# Side-chain swaps in a nanobody against a LexA repressor DNA-binding domain

The target was the LexA repressor DNA-binding domain-containing protein from Mycobacterium virus Wildcat.

Target sequence: MSAKSSVDMLSEARHTDILVFIEKYWASNGFAPSVRDITKGVGLNSPATTKHHLDKLKALGRITFTPGIARSVRVTL

Starting nanobody, numbered sequentially along the chain: QVQLVESGGGLVQPGGSLRLSCVDSRSIFIGSIKNWYRQAPGKERELVAALYIVGVADYADSVKGRFTISRDNAKNTVYLQMRDLKPEDTAVYYCNLQPLGTGRTTPWGQGTQVTVSS

The two are predicted to dock like this:
């Protein structure tokens, strides 16, 4: 049995929402969403919170992006 | 060139089950959103289920809890497991792939007929 906490489970759900949003946005538009697009799309309060999640997802190998370059986020295959 | 091949349809009674398969050996399979659509006579084609690359699924409200989309990347196959089938599920079912960054889906195949009738 995993020792996951309630906080870990909420964080994973938030990360899943972000990954799905990135896929949907890219598939529909032909280009990646901005940090602001993701913030609105998943209902986060600020771009800073979104950036924190994106940094964690990159560290986990779930996405790539180029720091400082807008719309560079991609879901890892 | 190999195209999407849907299979697994048939005639079933209400409450029955079927599993549809869709095979596409093209290199774009893994990097695409996998979709199942259906089209009943006289109606527009509608999205039934989508399977995102990250493994999350979305479903039309009319099939939630009854249908499950899944994949086997090693076999380039996406499945639609249909349970508790109803007469309103009668349609031709189609799959397609949506590669990221194109804004387009793959051309339609011939589809597979599902008929739910007592």
């Amino acid at each position: 049995m995993s020792a996951k906490s309630s906080v870990d489970m909420l964080s994973e759900a938030r990360h899943t929402d972000i990954l799905v949003f990135i896929e949907k946005y890219w598939a529909s538009n032909g280009f990646a969403p901005s940090v602001r697009d993701i913030t609105k799309g998943v209902g986060l309060n600020s771009p800073a919170t979104t950036k924190h999640h994106l940094d964690k997802l990159k560290a986990l190998g779930r996405i790539t992006f180029t720091p400082g370059i807008a719309r560079s986020v991609r879901v890892t295959l | 060139q190999v195209q999407l091949v849907e299979s697994g349809g048939g005639l079933v009674q209400p409450g029955g089950s079927l599993r549809l398969s869709c095979v596409d050996s093209r290199s774009i399979f893994i990097g695409s959103i996998k979709n199942w659509y259906r089209q009943a006579p006289g109606k527009e084609r509608e999205l039934v289920a989508a399977l995102y690359i990250v493994g999350v699924a979305d479903y039309a409200d009319s099939v939630k809890g009854r249908f499950t989309i899944s994949r086997d990347n090693a076999k380039n196959t996406v499945y639609l497991q249909m349970r508790d089938l109803k007469p309103e599920d009668t349609a031709v079912y189609y799959c397609n792939l949506q590669p990221l960054g194109t804004g387009r889906t793959t051309p339609w195949g011939q589809g597979t007929q599902v008929t739910v009738s007592s």

Binding was never measured, and all structures and outcomes here came from computational prediction.

## Step 1: Y52->F

Y52->F, in the binder's CDR2 loop, left predicted binding about the same as that of the starting design, which remained the current lead. The tyrosine lay against V20, E23 and K24 on a target helix. Phenylalanine, the same ring without the hydroxyl, lost V20 but kept the other two, suggesting that the hydroxyl contributed little.

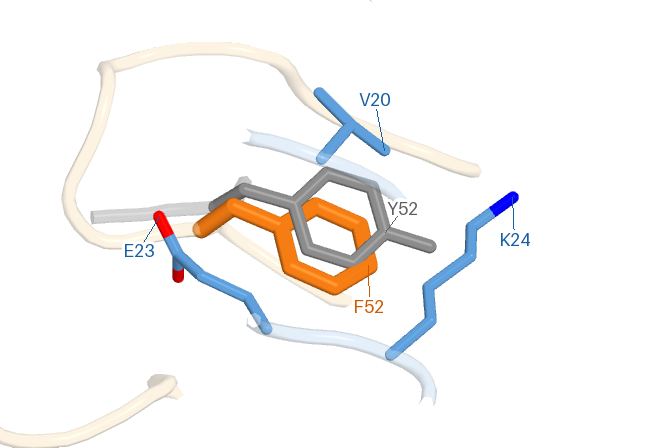
Y52->F beside target V20, E23 and K24, with the old side chain gray, the new one orange and target residues blue. The close-ups each come from a single predicted structure, whose polar contacts are dashed; the text counts only contacts that most of the models share.

## Step 2: G101->S

For G101->S, in CDR3, the prediction came out level with the current lead, and the swap was not kept. Glycine only grazed target W26 and G30, and serine made no lasting contact. Neighboring binder L100 gained a backbone hydrogen bond to target W26, without evident benefit.

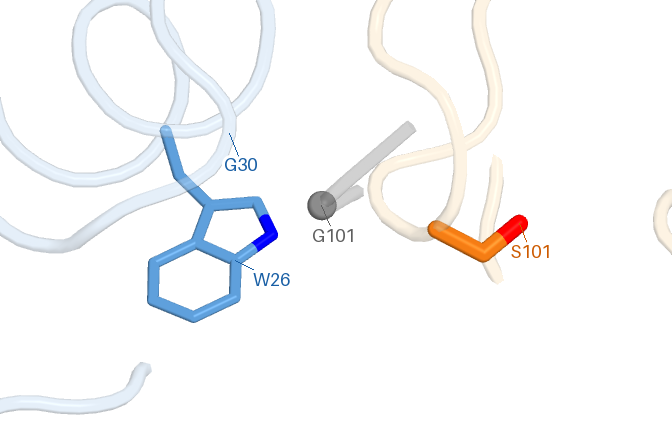
G101->S with target W26 and G30.

## Step 3: Y52->R

The Y52->R variant was predicted to bind less tightly than the current lead and was discarded. Tyrosine had covered target V20, E23 and K24, whereas the arginine variant could not be placed reliably on the target. Arginine can in principle pair with glutamate, but a flexible, charged chain was probably a poor substitute for a ring resting on valine and the hydrocarbon stems of E23 and K24.

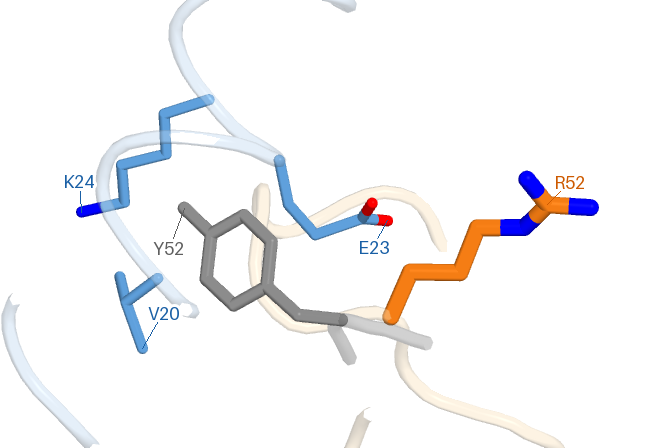
Y52->R with target V20, E23 and K24.

## Step 4: L100->M and G103->T

Together, the CDR3 swaps L100->M and G103->T made a better predicted binder, which became the current lead. Leucine had touched target W26 and A27, while the unbranched, more flexible methionine touched only W26. At binder position 103, a glancing contact with target A27 gave way to threonine packing against G30, in the loop after the helix. This step alone could not assign the gain to either swap.

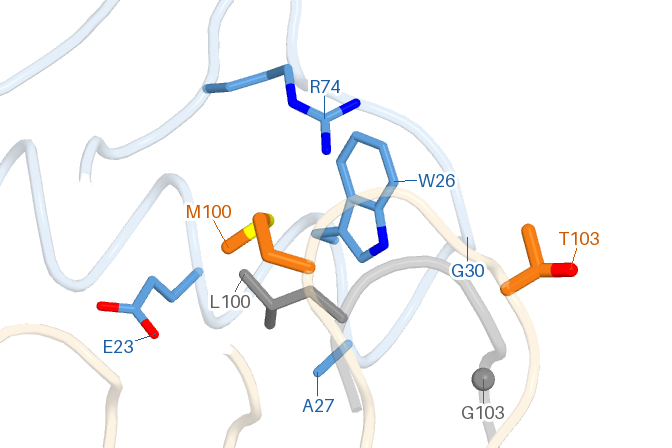
L100->M and G103->T with target E23, W26, A27, G30 and R74.

## Step 5: Y52->Q

Y52->Q made the binder far less sticky in the prediction, so tyrosine stayed. Its packing on target V20, E23 and K24 gave way to an uncertain binding geometry. Glutamine is polar but neutral, which suggested that losing the ring was costly even when no charge was introduced.

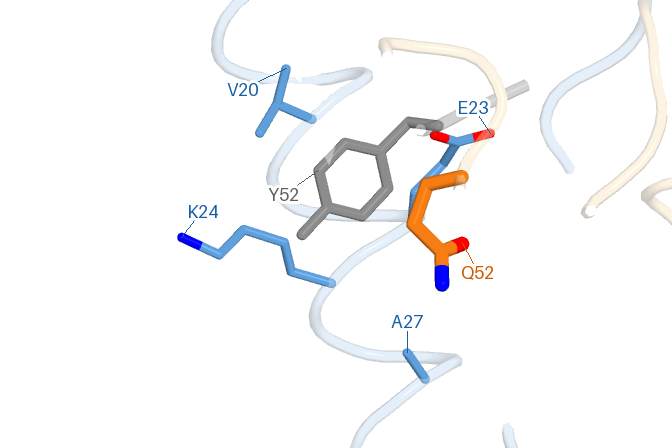
Y52->Q with target V20, E23, K24 and A27.

## Step 6: T103->G

Reverting with T103->G gave a computed result equivalent to the current lead, which retained threonine. Glycine merely brushed target G30, and binder I53 lost its contact with target L77. Since this variant differed from the start only by M100, methionine was the likelier source of the gain in step 4, although its contacts did not show why.

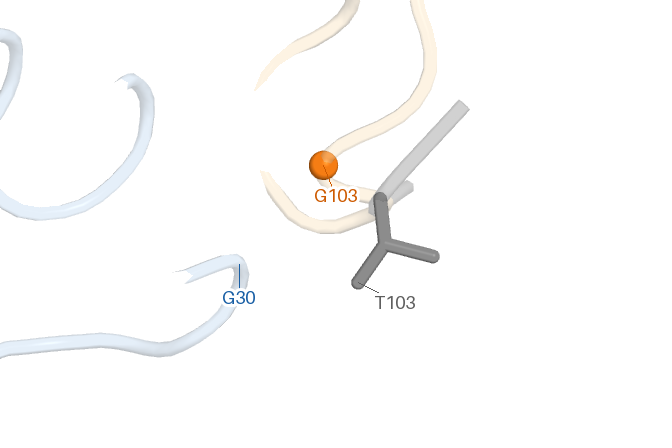
T103->G with target G30.

## Step 7: Y52->K

The Y52->K variant was expected to bind far less tightly than the current lead and was dropped. No dependable arrangement replaced the ring's contacts with target V20, E23 and K24. Lysine offers a narrow chain instead of a flat face, and its charge may also have been unwelcome beside K24.

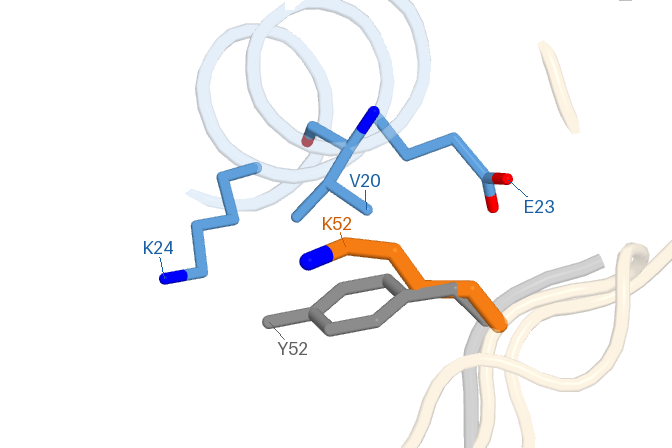
Y52->K, overlaid on the earlier design's pose, with target V20, E23 and K24.

## Step 8: I53->F and V56->D

Relative to the current lead, the CDR2 swaps I53->F and V56->D made a poorer predicted binder, and neither was kept. Phenylalanine preserved the backbone hydrogen bond to target E23 and the contact with L77, but traded packing on E23 for V75. Aspartate still lay against target V20, as valine had. Elsewhere, binder V54 gained target V20 and binder M100 lost target W26.

A carboxylate against a hydrophobic residue tends to give up water without compensation, and the bulkier ring might have disturbed CDR3. Either could have caused the loss.

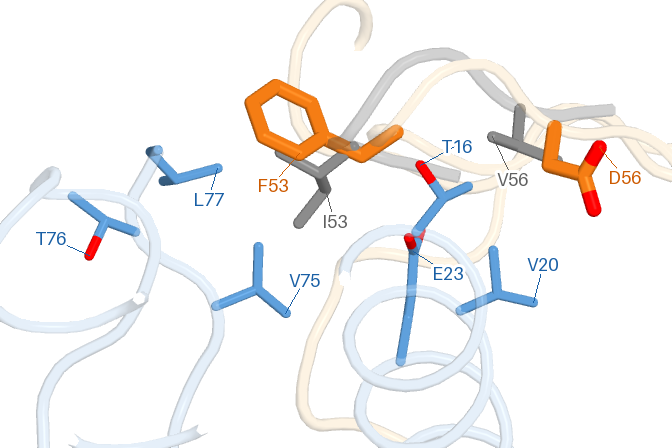
I53->F and V56->D with target T16, V20, E23, V75, T76 and L77.

## Step 9: Y52->D

Y52->D sharply reduced predicted binding, and the current lead stood. The variant had no well-defined position on the target. Aspartate was probably too short to cover V20, E23 and K24 as tyrosine had, and it would bring a negative charge close to E23.

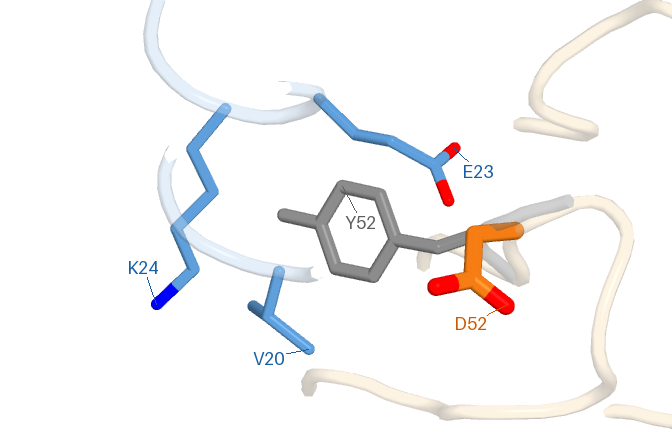
Y52->D, overlaid on the earlier design's pose, with target V20, E23 and K24.

## Step 10: Y52->E

The prediction for Y52->E was far worse than for the current lead, and the swap was rejected. Again, packing on target V20, E23 and K24 gave way to an unresolved complex. Glutamate reaches farther than aspartate and might have paired with K24, but neither charge had served here, which pointed to the missing ring as the common cause.

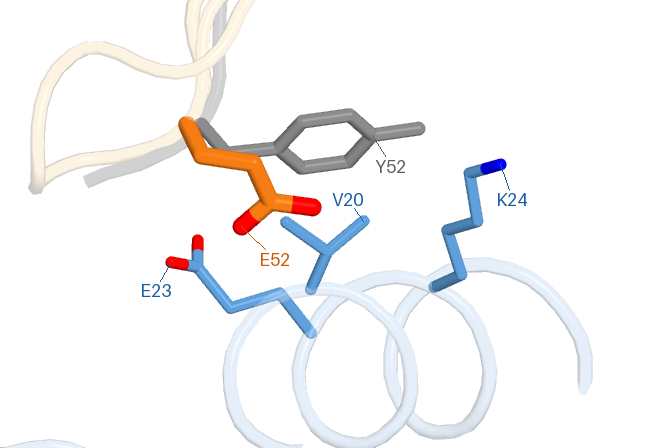
Y52->E, overlaid on the earlier design's pose, with target V20, E23 and K24.

## Step 11: Q98->I

The Q98->I variant, altered in CDR3, was modelled to bind about as tightly as the current lead, so glutamine stayed. Both residues rested on target A27, although binder I53 lost target L77 in the variant. The small alanine surface apparently accepted either a polar or a hydrophobic partner.

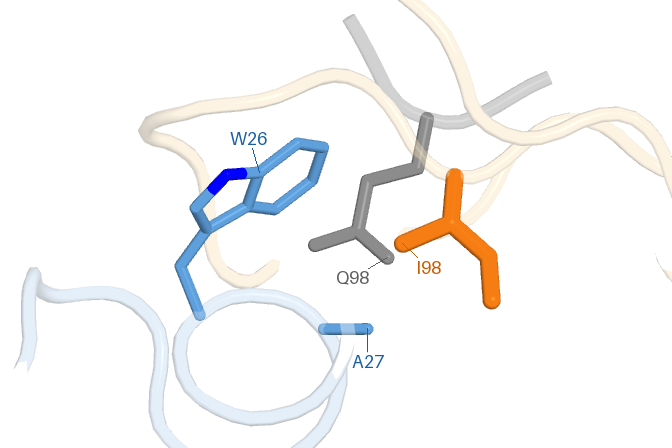
Q98->I with target W26 and A27.

## Step 12: G101->H

G101->H made a far better predicted binder and gave a new current lead. Where glycine had just skimmed target W26, histidine packed against W26, R74 and V75, and formed hydrogen bonds to R74 and the backbone of V75. Binder M100 shifted from target W26 to L77, while binder I33 and I53 lost packing on target E23 and L77, respectively.

Histidine combines a flat ring with nitrogens that can donate or accept hydrogen bonds. That combination probably let it bridge the helix and the target's C-terminal stretch, which the small serine of step 2 had not done.

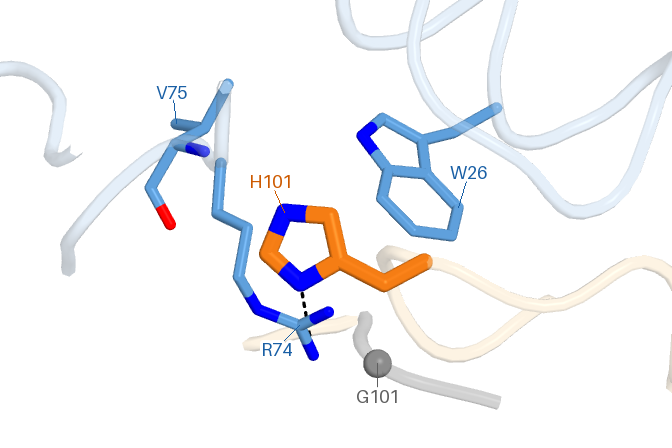
G101->H with target W26, R74 and V75.

## Step 13: Y52->D

In the design carrying H101, Y52->D again left the binder much less sticky in the prediction and was discarded. With the ring gone from target V20, E23 and K24, no trustworthy pose emerged. The new CDR3 contacts evidently could not make up for this change in CDR2.

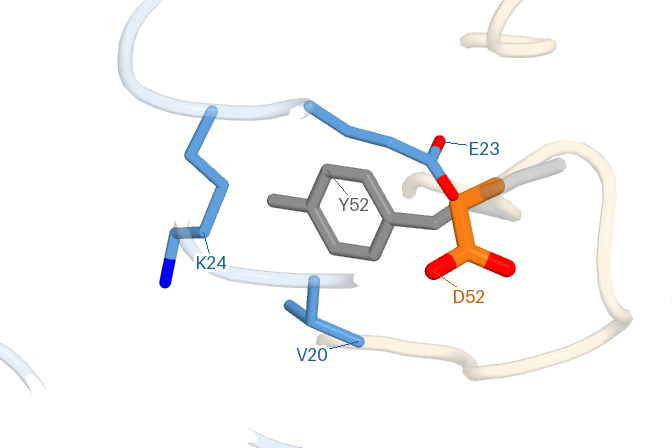
Y52->D, overlaid on the earlier design's pose, with target V20, E23 and K24.

## Step 14: I53->V

I53->V was computed to bind better, and the variant became the current lead. Valine, one carbon smaller, kept both the packing and the backbone hydrogen bond to target E23. The new contacts came from binder M100, which now also reached target E23 and V75. Trimming position 53 may have given the methionine room to settle.

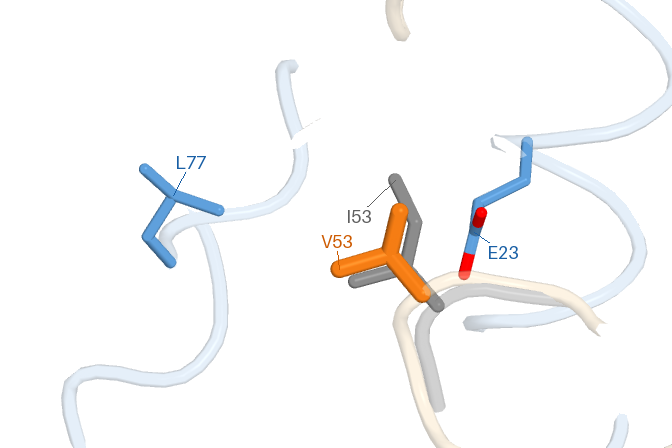
I53->V with target E23 and L77.

## Step 15: Y52->F and D58->S

The variant with Y52->F and D58->S, both in CDR2, was predicted to bind about as tightly as the current lead and was not adopted. Phenylalanine kept the contacts with target V20, E23 and K24. Serine gave up aspartate's salt bridge to K24 and found no stable partner. Since Y52->F alone had been neutral earlier, the salt bridge probably added little, as is common when water competes for the charges.

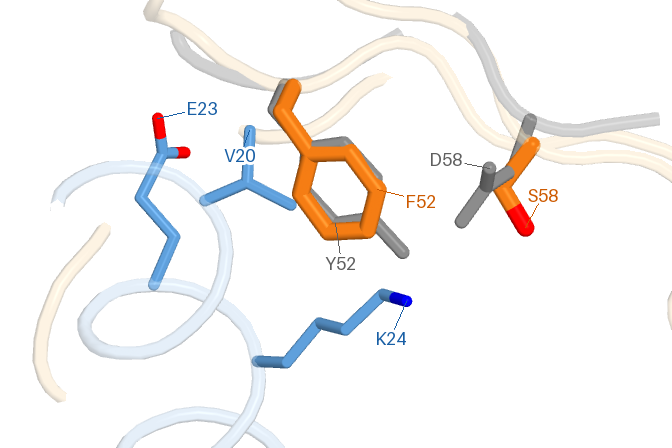
Y52->F and D58->S with target V20, E23 and K24.

## Step 16: I33->V

Relative to the current lead, I33->V in CDR1 gave a poorer predicted binder, so isoleucine stayed. It had touched target E23 and A27 only lightly, and valine kept just the faint contact with E23. So small a change hardly explained the loss, though isoleucine may have helped support the neighboring binder loops.

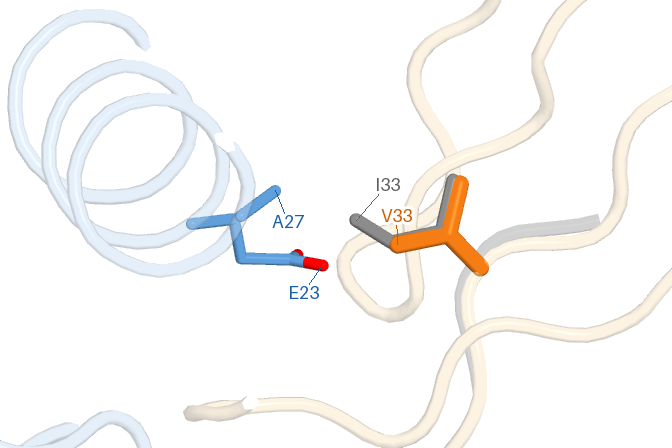
I33->V with target E23 and A27.

## Step 17: Y52->R

Y52->R greatly weakened predicted binding compared with the current lead and was not kept. As in step 3, the ring's contacts with target V20, E23 and K24 were replaced by no reliable pose. The improvements elsewhere had apparently not relaxed the need for an aromatic side chain here.

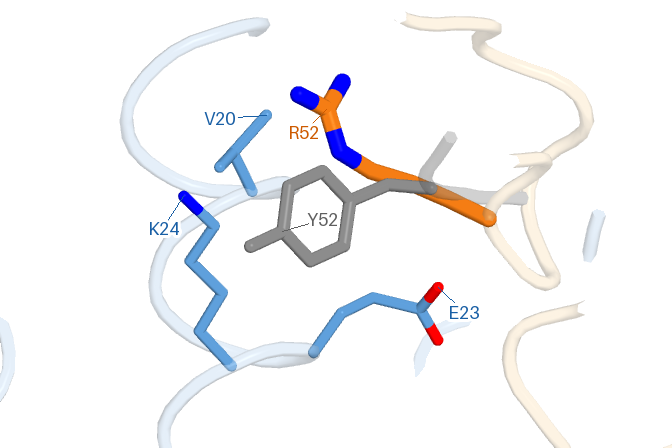
Y52->R with target V20, E23 and K24.

## The resulting design

The best design came from step 14 and carried I53->V, L100->M, G101->H and G103->T. It was predicted to bind far better than the start, with a confidently modelled interface.

Final sequence: QVQLVESGGGLVQPGGSLRLSCVDSRSIFIGSIKNWYRQAPGKERELVAALYVVGVADYADSVKGRFTISRDNAKNTVYLQMRDLKPEDTAVYYCNLQPMHTTRTTPWGQGTQVTVSS

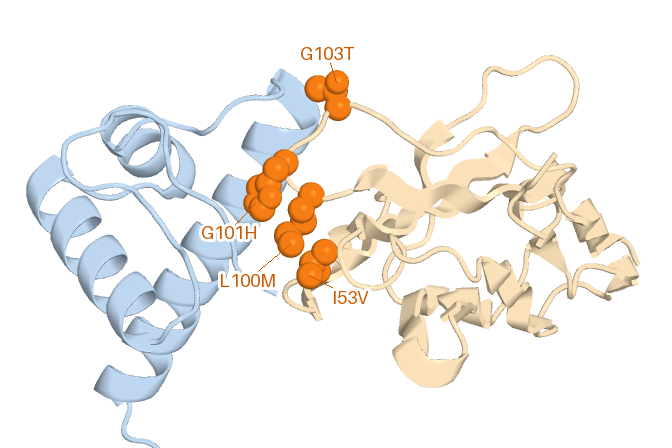
The whole final complex, with the target pale blue, the binder pale orange and side chains that differ from the start as orange spheres.

## What the predictions favored

On the target helix, the predictions favored an aromatic ring at binder position 52, lying across target V20, E23 and K24. Tyrosine and phenylalanine both served, whereas arginine, lysine, glutamine, aspartate and glutamate were all unfavorable. Nearby, binder V53 and V54 made backbone hydrogen bonds to target E23, while V54 and V56 covered target L19 and V20. Compact hydrophobic residues suited this stretch, with valine preferred to isoleucine at 53.

In CDR3, the largest predicted gain came from histidine at 101, packing on target W26, R74 and V75 and hydrogen bonding to the last two. Flexible, hydrophobic M100 complemented it against target E23, V75 and L77. Binder positions 58, 98 and 103 tolerated the alternatives tried.

The changes to avoid, according to the predictions, were removing the ring at 52, shortening binder I33, and combining phenylalanine at 53 with aspartate at 56.